# Substitutions in an antibody Fv modelled against a DUF951 protein

The target was the DUF951 domain-containing protein of a Chloroflexota bacterium: MAVEFHLGERLTLRKPHPCGGVEWRVERLGADVGIRCLTCGHYLLTPRRKLERAAKSHLPPASVEGAS

The starting Fv, numbered sequentially along each chain, was: VH: QVHLVQSGSELKKPGASVKVSCKASGYPFTKLIIKWVRQAPGQGLEWMGWILADSGRSAYAQGFTGRFVFSLDTSVDTAFLEISSLKTEDTGIYYCATQKLPDVVDDDDDEGEREVWGRGTLVTVSS VL: QSVLTQPPSASGTPGQSVNISCSGSSSNIGLRPVYWYQQLPGTAPKLLIYRDDKRRSGVPDRFSGSKSDTSASLAISGLRSEDEADYYCATGDTSSPVMLFGGGTKLTVL

This is the structural model for those sequences.
């Protein structure tokens, strides 16, 4: 079990979205993972395994960073 | 294969408006992003912004947030660029370009390689 | 605003190599993928290089891209007369949802 995804998690993908954005938010968990481009808002549902291969890095959900 | 056909040349006076069209074919229109680029005579390229054909969400580069409006007519698979209150410095060639929006994430997919450009529309603004 | 700086011109003789630079910053080239476009006179731009160093299908292998820190470079080896064109780098910037073009470099093959 290599990688686990969490709701609200920000991912950086190796391949940019056609809008030029590289950051995505995990918005659905299941057999497929739902992600939304943080630049243009485009949503897609992709097999978990393909997302694991495409992810460059993970960032924590922004909801826990309510500081200052 | 996606093809883009742009409307013909335009000759306008300052203060008028112009609407450039970009008709797509060969792929479901609502699965495209349409990008707009300006090139003034003898000058470089400028990304003006983009519009998503499924939702109409758009973004404009700084400098293009006023008189420039992107729009769509999905019934005829066409994107539009409207420029209002034309100035002589708006003279240039306006390109549309497109890419397919992905349905899934696939690291082996070369969809980024499928960028397609229109031939450009010359807009001349002269008094 | 964020700027990608290219030399306004470059030149070489047939068979030589040339490099075209693109200087940016940590908010663009330092963080985002770089693209290179060729524009032949009177035509629309054509994507040559995407994601820093990957050639689009049909682009000869004498074209290559590279990037280090906040700068990128397009190398053209074995120059030919048909390579005479304008070349643009492009990338995203953290300050904008829209990509940037460099100022362009006119390549002359003497």
């Amino acid at each position: 079990m290599a990688v686990e995804f969490h709701l609200g998690e920000r991912l950086t993908l190796r391949k940019p979205h056609p809008c030029g954005g590289v950051e995505w938010r995990v918005e659905r968990l299941g057999a497929d993972v739902g992600i939304r481009c943080l630049t243009c808002g485009h949503y897609l549902l992709t097999p978990r395994r393909k997302l694991e291969r495409a992810a460059k890095s993970h960032l924590p959900p922004a909801s826990v960073e309510g500081a200052s | 294969q996606v093809h883009l056909v742009q409307s013909g040349s335009e000759l306008k006076k300052p203060g008028a408006s112009v609407k450039v069209s970009c008709k797509a074919s060969g792929y479901p229109f609502t699965k495209l992003i349409i990008k707009w680029v300006r090139q003034a005579p003898g000058q470089g390229l400028e990304w003006m912004g983009w519009i998503l054909a499924d939702s109409g969400r758009s973004a404009y580069a700084q400098g293009f947030t006023g008189r420039f409006v992107f729009s769509l007519d999905t019934s005829v698979d066409t994107a539009f660029l409207e420029i209002s209150s034309l100035k002589t410095e708006d003279t240039g060639i306006y390109y549309c370009a497109t890419q397919k929006l992905p349905d899934v994430v696939d690291d082996d997919d070369d969809e980024g390689e499928r960028e397609v450009w229109g031939r450009g529309t010359l807009v001349t603004v002269s008094s | 605003q964020s700027v990608l700086t290219q030399p306004p011109s470059a030149s070489g003789t047939p068979g030589q190599s040339v490099n075209i630079s693109c200087s940016g910053s940590s908010s663009n080239i330092g963080l985002r993928p770089v693209y290179w476009y060729q524009q032949l006179p009177g035509t629309a731009p054509k994507l040559l290089i995407y994601r820093d160093d990957k050639r689009r299908s049909g682009v000869p292998d004498r074209f290559s891209g590279s990037k280090s820190d906040t700068s990128a470079s397009l190398a053209i080896s074995g120059l030919r007369s048909e390579d005479e064109a304008d070349y643009y780098c492009a990338t995203g910037d953290t300050s904008s949802p829209v990509m940037l073009f460099g100022g362009g470099t006119k390549l002359t093959v003497l």

All structures and outcomes here were computed, not measured, with binding predicted from a model's score for the interface.

## Heavy Asp106→Asn

Heavy Asp106, in CDR-H3, formed a salt bridge with target Lys50 and a backbone hydrogen bond with target Lys15. Replacing it with its neutral amide, Asn, left computed binding about the same, and the starting design remained the parent sequence, the best so far and the basis of the next variant.

Asn kept the backbone bond, but the salt bridge disappeared, as did another between heavy Asp108 and target Arg53. These ion pairs probably contributed little, as is common where water competes for the charges.

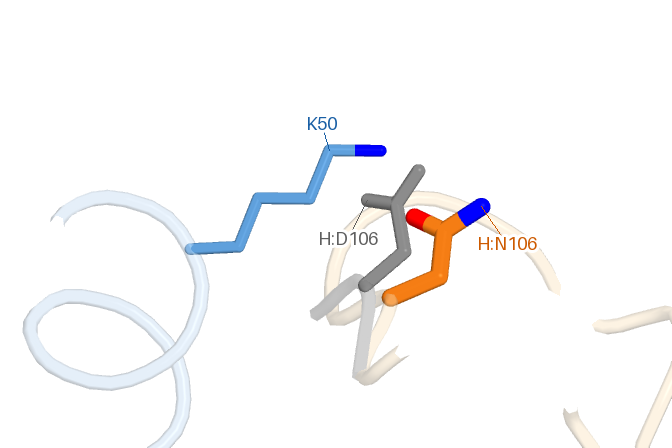
Heavy Asp106→Asn beside target Lys50, with the old side chain in gray, the new one in orange and the target in blue. These views use one predicted model apiece and draw its polar contacts as dashes; the text counts only contacts that most of the models share.

## Heavy Asp108→Glu

This variant lengthened heavy Asp108, the CDR-H3 partner of target Arg53, by a methylene group. The predicted effect was neutral, and Asp stayed. Glu made the same salt bridge, suggesting that the flexible arginine could accommodate either length of acid.

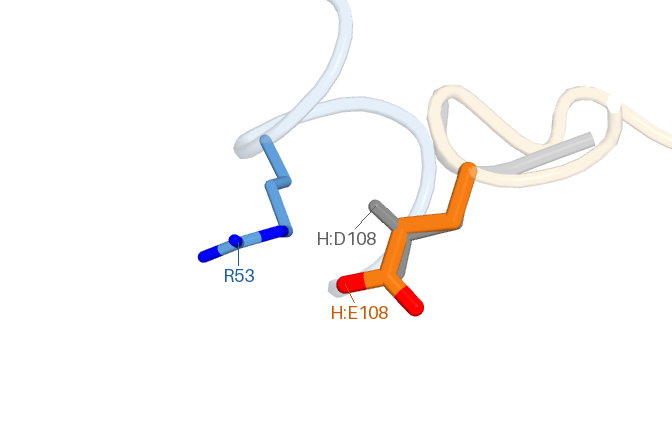
Heavy Asp108→Glu with target Arg53.

## Heavy Asp103→Asn

Heavy Asp103, also in CDR-H3, only grazed target Leu44 and Leu45. With Asn in its place, the variant scored level with the parent sequence and was not retained. Asn was equally peripheral, and the bridge from heavy Asp108 to target Arg53 again vanished without apparent cost.

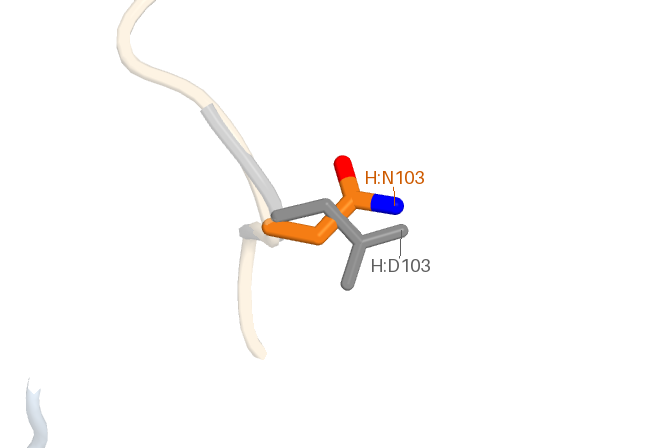
Heavy Asp103→Asn, with no target residue near enough to be drawn.

## Heavy Gly112→Ser

Further along CDR-H3, heavy Gly112 had no consistent contact with the target. The Ser variant was superior by the score and became the parent sequence.

The contacts did not explain the gain: Ser had no regular target partner in this model either, and heavy Val104 lost its packing against target Thr46 and Pro47. Because Ser allows fewer backbone conformations than Gly, it may have steadied the long loop.

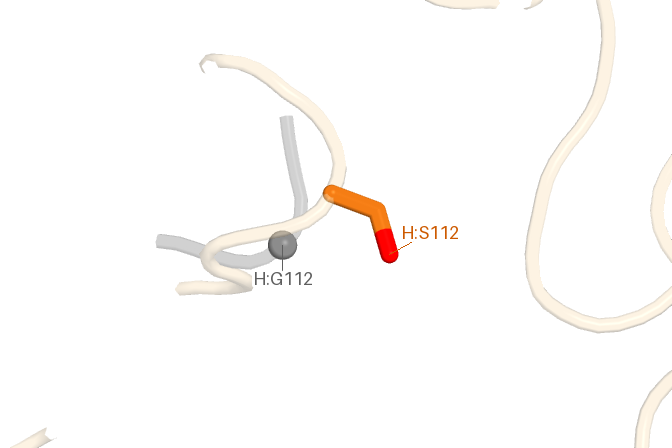
Heavy Gly112→Ser, with no target residue within drawing distance.

## Heavy Leu101→Gln and Pro102→Thr

Two CDR-H3 neighbours were made polar together. In the parent sequence, heavy Leu101 lay against target Pro18 and His42, and heavy Pro102 against target His17 and Pro18. Computed binding went down, so both substitutions were dropped.

Gln reached His42 but not Pro18, and Thr held no lasting contact. Heavy Val105 lost its backbone hydrogen bond to target Thr46 and met target Ala54, which heavy Asp107 no longer touched. This patch seemed to prefer nonpolar side chains, although neither substitution could be blamed individually.

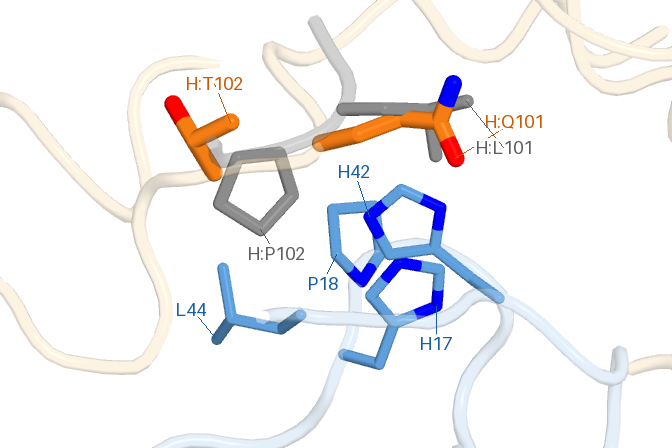
Heavy Leu101→Gln and Pro102→Thr among target His17, Pro18, His42 and Leu44.

## Heavy Trp50→Tyr

Heavy Trp50 of CDR-H2 rested on target Cys19 and Cys40. By the model, the Tyr variant was about as likely to bind, and Trp was kept.

Tyr covered the same cysteines, so a smaller aromatic ring appeared sufficient. Nearby, heavy Leu52 and Asp54 engaged target His42 and heavy Arg57 met target Gly41, while heavy Leu101 lost target Pro18. The rearrangement brought no net benefit.

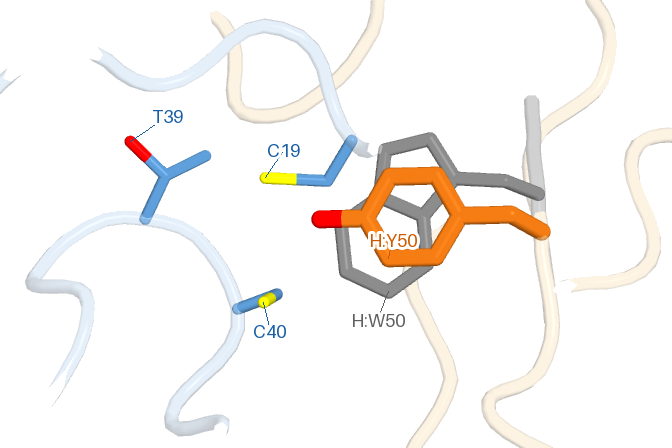
Heavy Trp50→Tyr with target Cys19, Thr39 and Cys40.

## Light Arg32→Val and Pro33→Tyr

In CDR-L1, light Arg32 touched target Val22 and light Pro33 touched target Pro16. Changing them to Val and Tyr was computed to be favorable, and both substitutions entered the parent sequence.

Val nestled against target Arg14, Pro16 and Val22. Tyr lay along target Arg14 and Lys15 and formed a main-chain hydrogen bond with the backbone of Arg14. Target Lys15 also gained a salt bridge with heavy Glu113 while parting from heavy Asp109 and light Arg51. Elsewhere, heavy Trp50 bonded to the backbone of target Cys19, and heavy Leu101 lost target Pro18.

Either substitution could have helped. Removing Arg took positive charge away from a basic stretch of the target, while replacing Pro supplied a backbone NH and a broad ring. They were not tested separately.

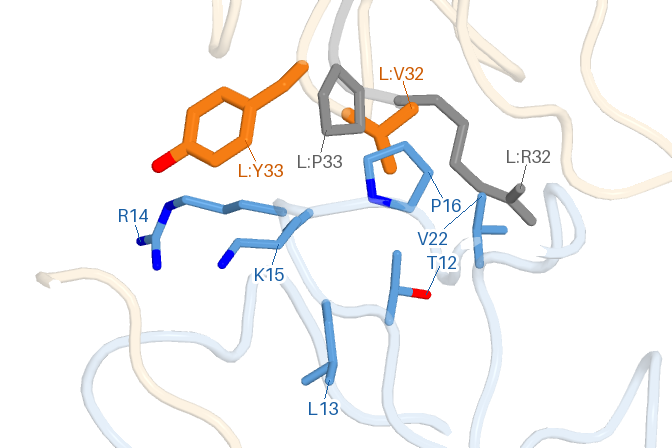
Light Arg32→Val and Pro33→Tyr near target Arg14, Lys15, Pro16 and Val22, with the old binder overlaid on the new pose.

## Heavy Pro102→Trp

Heavy Pro102 now contacted target His17, Pro18, His42 and Leu44, and its backbone hydrogen-bonded to His42. With Trp there, computed binding went up, and the variant became the parent sequence.

Trp preserved the backbone bond and the packing with His17, Pro18 and Leu44, and extended to target Lys15, Pro16 and Trp24. Light Thr94 also picked up target Glu23. The large indole probably filled space that Pro had left open, a reading consistent with the poor contact made earlier by the small, polar Thr.

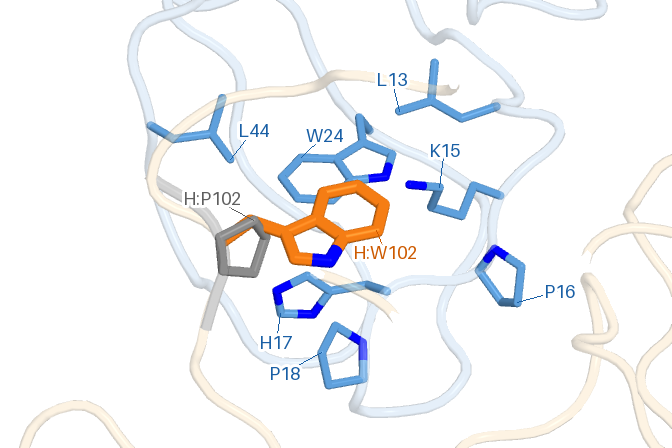
Heavy Pro102→Trp among target Leu13, Lys15, Pro16, His17, Pro18, Trp24 and Leu44.

## Light Val98→Arg

Light Val98, in CDR-L3, made only glancing contact with target Cys19 and Gly20. Substituting Arg made no appreciable difference to the score, and the parent sequence stood. Arg stayed just as marginal, while light Leu31 lost contact with target Thr12. Position 98 probably lay too near the rim for its charge to matter.

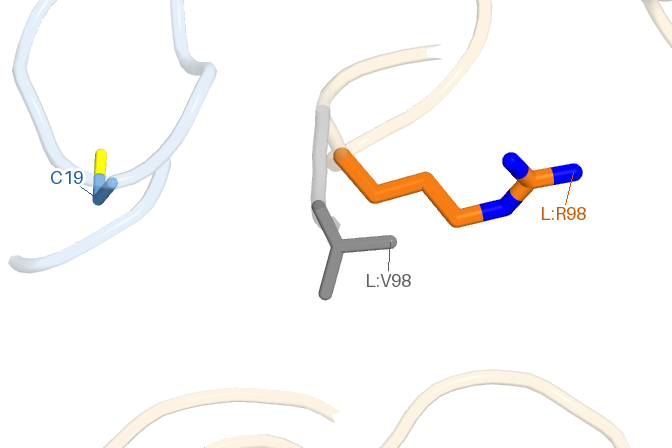
Light Val98→Arg beside target Cys19.

## Heavy Leu101→Phe

Heavy Leu101, which leaned on target His42, was exchanged for the larger, aromatic Phe. The variant was far inferior by the score and was discarded.

Phe lost His42 and merely brushed target Pro18. Its neighbour, heavy Trp102, lost both target Pro16 and the backbone bond to His42. Heavy Val104 left target Thr46, and heavy Val105 acquired contacts with target Lys50 and Ala54. The rigid ring may have displaced the loop, implying that shape mattered here as well as hydrophobicity.

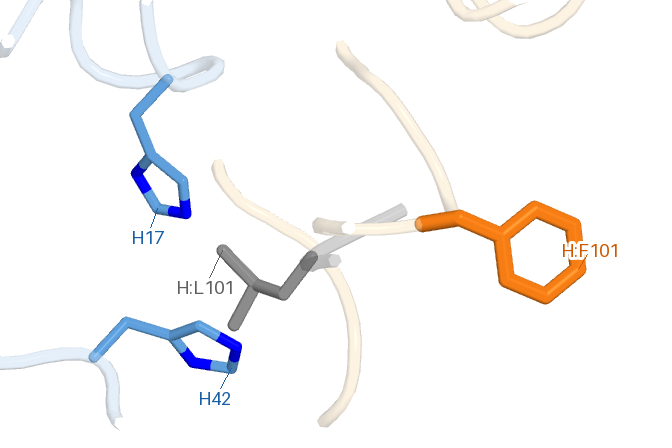
Heavy Leu101→Phe with target His17 and His42.

## Heavy Asp107→Val and Asp110→Glu

Of these two CDR-H3 acids, heavy Asp107 sat against target Ala54, whereas heavy Asp110 had no regular target partner. The predicted effect of changing them to Val and Glu was negative, and both aspartates stayed.

Val still touched Ala54, Glu remained unengaged, and heavy Val104 lost target Thr46. Such small differences offered little explanation. A β-branched Val might have altered the loop's conformation, but this variant could not separate the two substitutions.

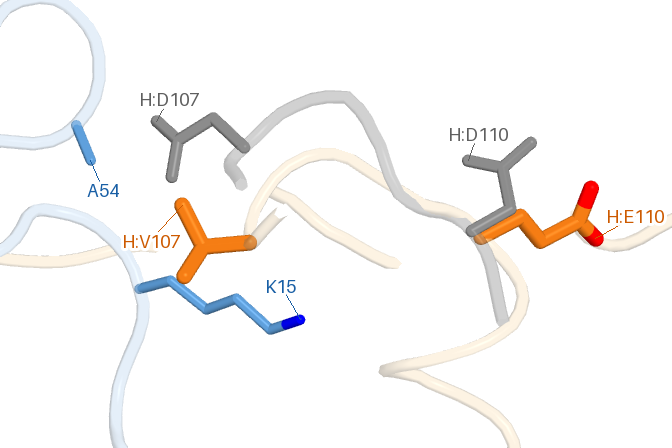
Heavy Asp107→Val and Asp110→Glu near target Lys15 and Ala54, with the old binder overlaid on the new pose.

## Heavy Arg57→Trp and light Tyr35→Asp

Heavy Arg57 of CDR-H2 hydrogen-bonded to the backbone of target Thr39 and Cys40 and lay against Cys40. Light Tyr35 of CDR-L1 covered target Pro16. With Trp and Asp in their respective places, the Fv was far less likely to bind, by the model, and the parent sequence was kept.

The model could not place this variant on the target with confidence, so no new contacts could be read. Trp cannot reproduce the hydrogen bonding of a guanidinium group, and Asp offers a proline ring little nonpolar surface. Either change, or both, could have been responsible.

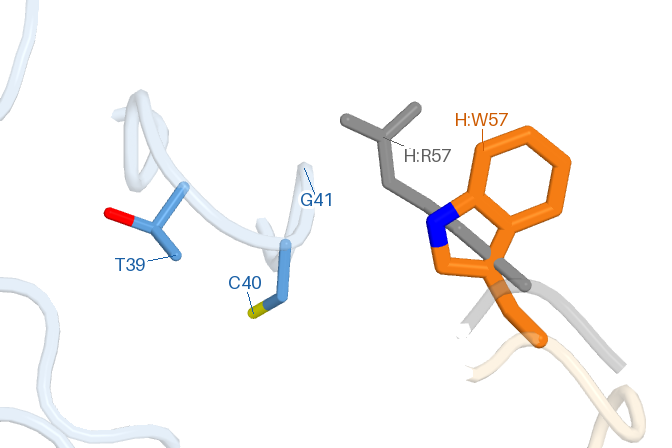
Heavy Arg57→Trp with target Thr39, Cys40 and Gly41.

## Light Gly92→Ser

Light Gly92 of CDR-L3 lay just within reach of target Pro16, Gly20 and Val22. Computed binding held steady with Ser, which was not adopted.

Ser hydrogen-bonded to the backbone of Gly20, but light Thr94 lost target Glu23 and heavy Asp108 lost its bridge to target Arg53. The new bond may only have repaid the cost of removing water from the hydroxyl.

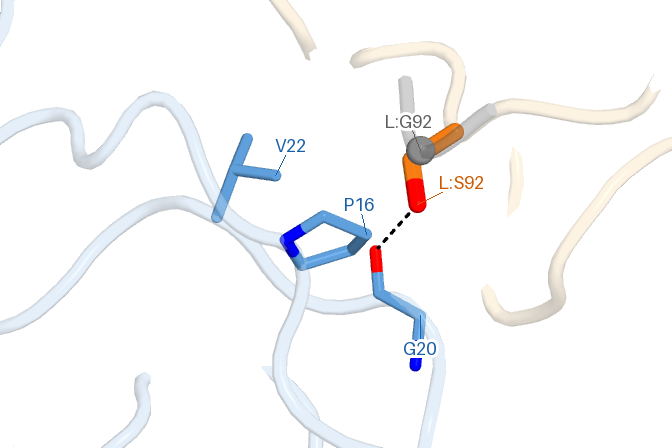
Light Gly92→Ser with target Pro16, Gly20 and Val22.

## Light Val32→Ile

Light Val32, by now in contact with target Val22 alone, was enlarged to Ile. The substitution was computed to be neutral, and Val remained.

Ile additionally reached target Arg14 and Pro16, and Arg14 gained a salt bridge with heavy Asp107 and a hydrogen bond with light Tyr33. Light Leu31 and Thr94 lost target Thr12 and Glu23, respectively. Either branched aliphatic side chain seemed to suit the site.

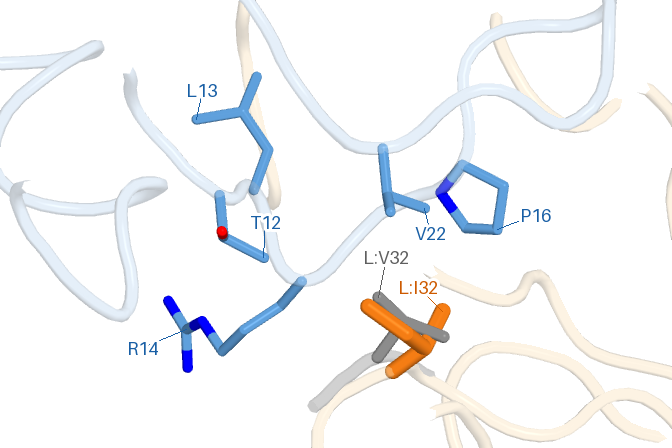
Light Val32→Ile among target Thr12, Leu13, Arg14, Pro16 and Val22.

## Heavy Asp110→Glu and light Gly92→Ser

This variant combined Glu at heavy 110, where Asp had no settled contact, with Ser at light 92, where Gly skirted target Pro16, Gly20 and Val22. It was comparable to the parent sequence by the score and did not replace it.

Ser again bonded to Gly20, and Glu found no partner. Heavy Asp107 and light Tyr33 made new polar contacts with target Arg14, light Arg51 was no longer near the like charge of target Lys15, and light Thr94 lost target Glu23. The tolerance of Glu here pointed toward heavy Asp107→Val as the likelier cause of the earlier decline, without proving it.

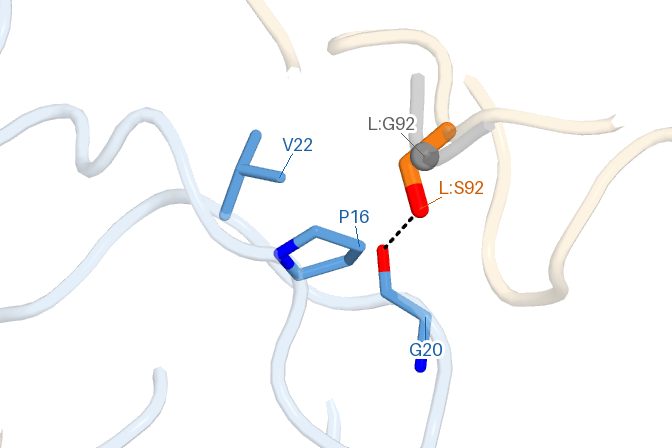
Light Gly92→Ser beside target Pro16, Gly20 and Val22.

## Light Gly92→Ser and Val98→Arg

Both CDR-L3 residues were marginal contacts, light Gly92 near target Pro16, Gly20 and Val22, and light Val98 near target Cys19 and Gly20. Introducing Ser and Arg together left predicted binding essentially unchanged, and neither was kept.

Ser both touched and hydrogen-bonded to Gly20, which Arg only skimmed. Light Leu31 lost target Thr12, and light Thr94 lost target Glu23. Two individually neutral substitutions showed no sign of cooperating.

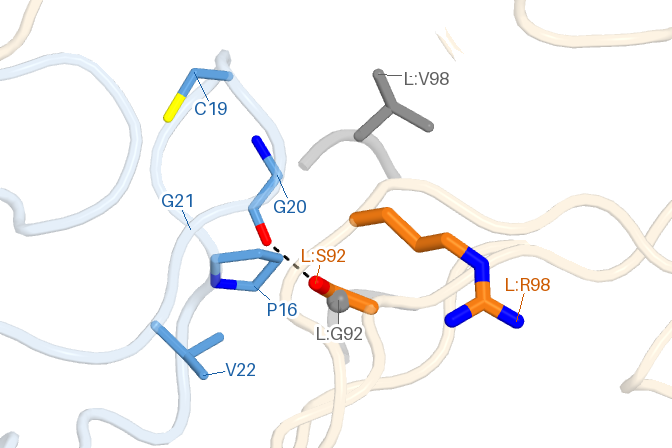
Light Gly92→Ser and Val98→Arg with target Pro16, Cys19, Gly20, Gly21 and Val22.

## Light Lys54→Phe and Gly92→Ser

Light Lys54 of CDR-L2, which had no persistent target contact, became Phe, while Ser again replaced light Gly92 at the edge of target Pro16, Gly20 and Val22. The predicted effect was negligible, leaving the parent sequence in place.

Phe did not engage the target, which probably explained its tolerance, and Ser made its usual bond to Gly20. Heavy Val105 reached target Leu51, heavy Asp107 paired with target Arg14, and light Arg51 and Thr94 drew away from target Lys15 and Glu23, respectively.

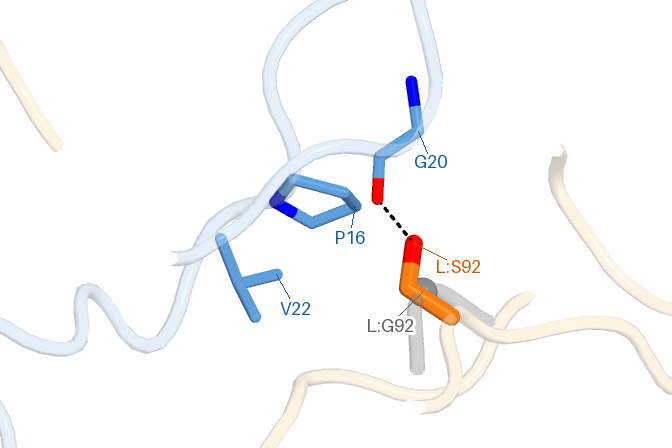
Light Gly92→Ser near target Pro16, Gly20 and Val22.

## Light Pro97→Ala

Light Pro97 of CDR-L3 scarcely met target Cys19 and Thr39. The Ala variant was about as likely to bind, by the model, and was not carried forward. Ala was similarly remote, and heavy Asp107 again gained a salt bridge to target Arg14 without evident benefit. The proline ring appeared dispensable.

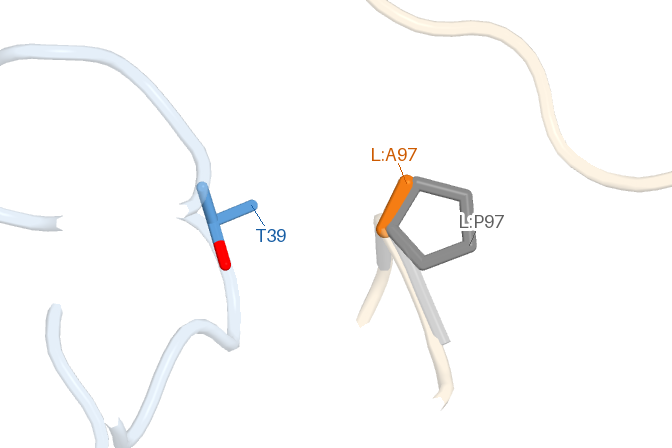
Light Pro97→Ala with target Thr39.

## The final design and what the target favored

The best design carried heavy Pro102→Trp and Gly112→Ser with light Arg32→Val and Pro33→Tyr: VH: QVHLVQSGSELKKPGASVKVSCKASGYPFTKLIIKWVRQAPGQGLEWMGWILADSGRSAYAQGFTGRFVFSLDTSVDTAFLEISSLKTEDTGIYYCATQKLWDVVDDDDDESEREVWGRGTLVTVSS VL: QSVLTQPPSASGTPGQSVNISCSGSSSNIGLVYVYWYQQLPGTAPKLLIYRDDKRRSGVPDRFSGSKSDTSASLAISGLRSEDEADYYCATGDTSSPVMLFGGGTKLTVL

It was far superior to the starting design by the score, although its interface was predicted with only moderate confidence. In this complex heavy Ser112 hydrogen-bonded to target Lys15, a contact not seen when Ser was introduced.

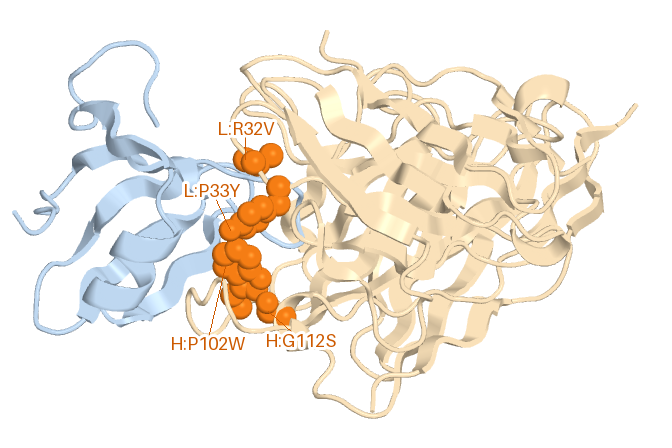
The whole final complex, with the target in pale blue, the binder in pale orange and the side chains that differ from the start as orange spheres.

The predictions favored a binder that gripped the target loop from Arg14 to Val22 with both chains. On the heavy chain, this meant a large aromatic at 102, spanning target Lys15 to Pro18 and reaching Trp24 and Leu44, next to an aliphatic Leu101 against target His42. Heavy 50 accepted Trp or Tyr over target Cys19 and Cys40, and Ser was preferred to Gly at heavy 112. Heavy Val105 against target Leu13, Leu44 and Thr46, and heavy Glu113 against target Lys15, belonged to the interface but were never varied. On the light chain, the favored combination was Val or Ile at 32 with Tyr at 33, whose backbone paired with target Arg14.

The predictions argued against Phe at heavy 101, the polar Gln and Thr pair at heavy 101 and 102, and probably Val at heavy 107. They also supported keeping the hydrogen-bonding heavy Arg57 and the aromatic light Tyr35, whose joint replacement was very costly. Salt bridges to target Lys50 and Arg53 and substitutions at the CDR-L3 rim mattered little. Computed binding seemed to depend more on close-fitting side chains and backbone hydrogen bonds around the target loop and neighbouring His42.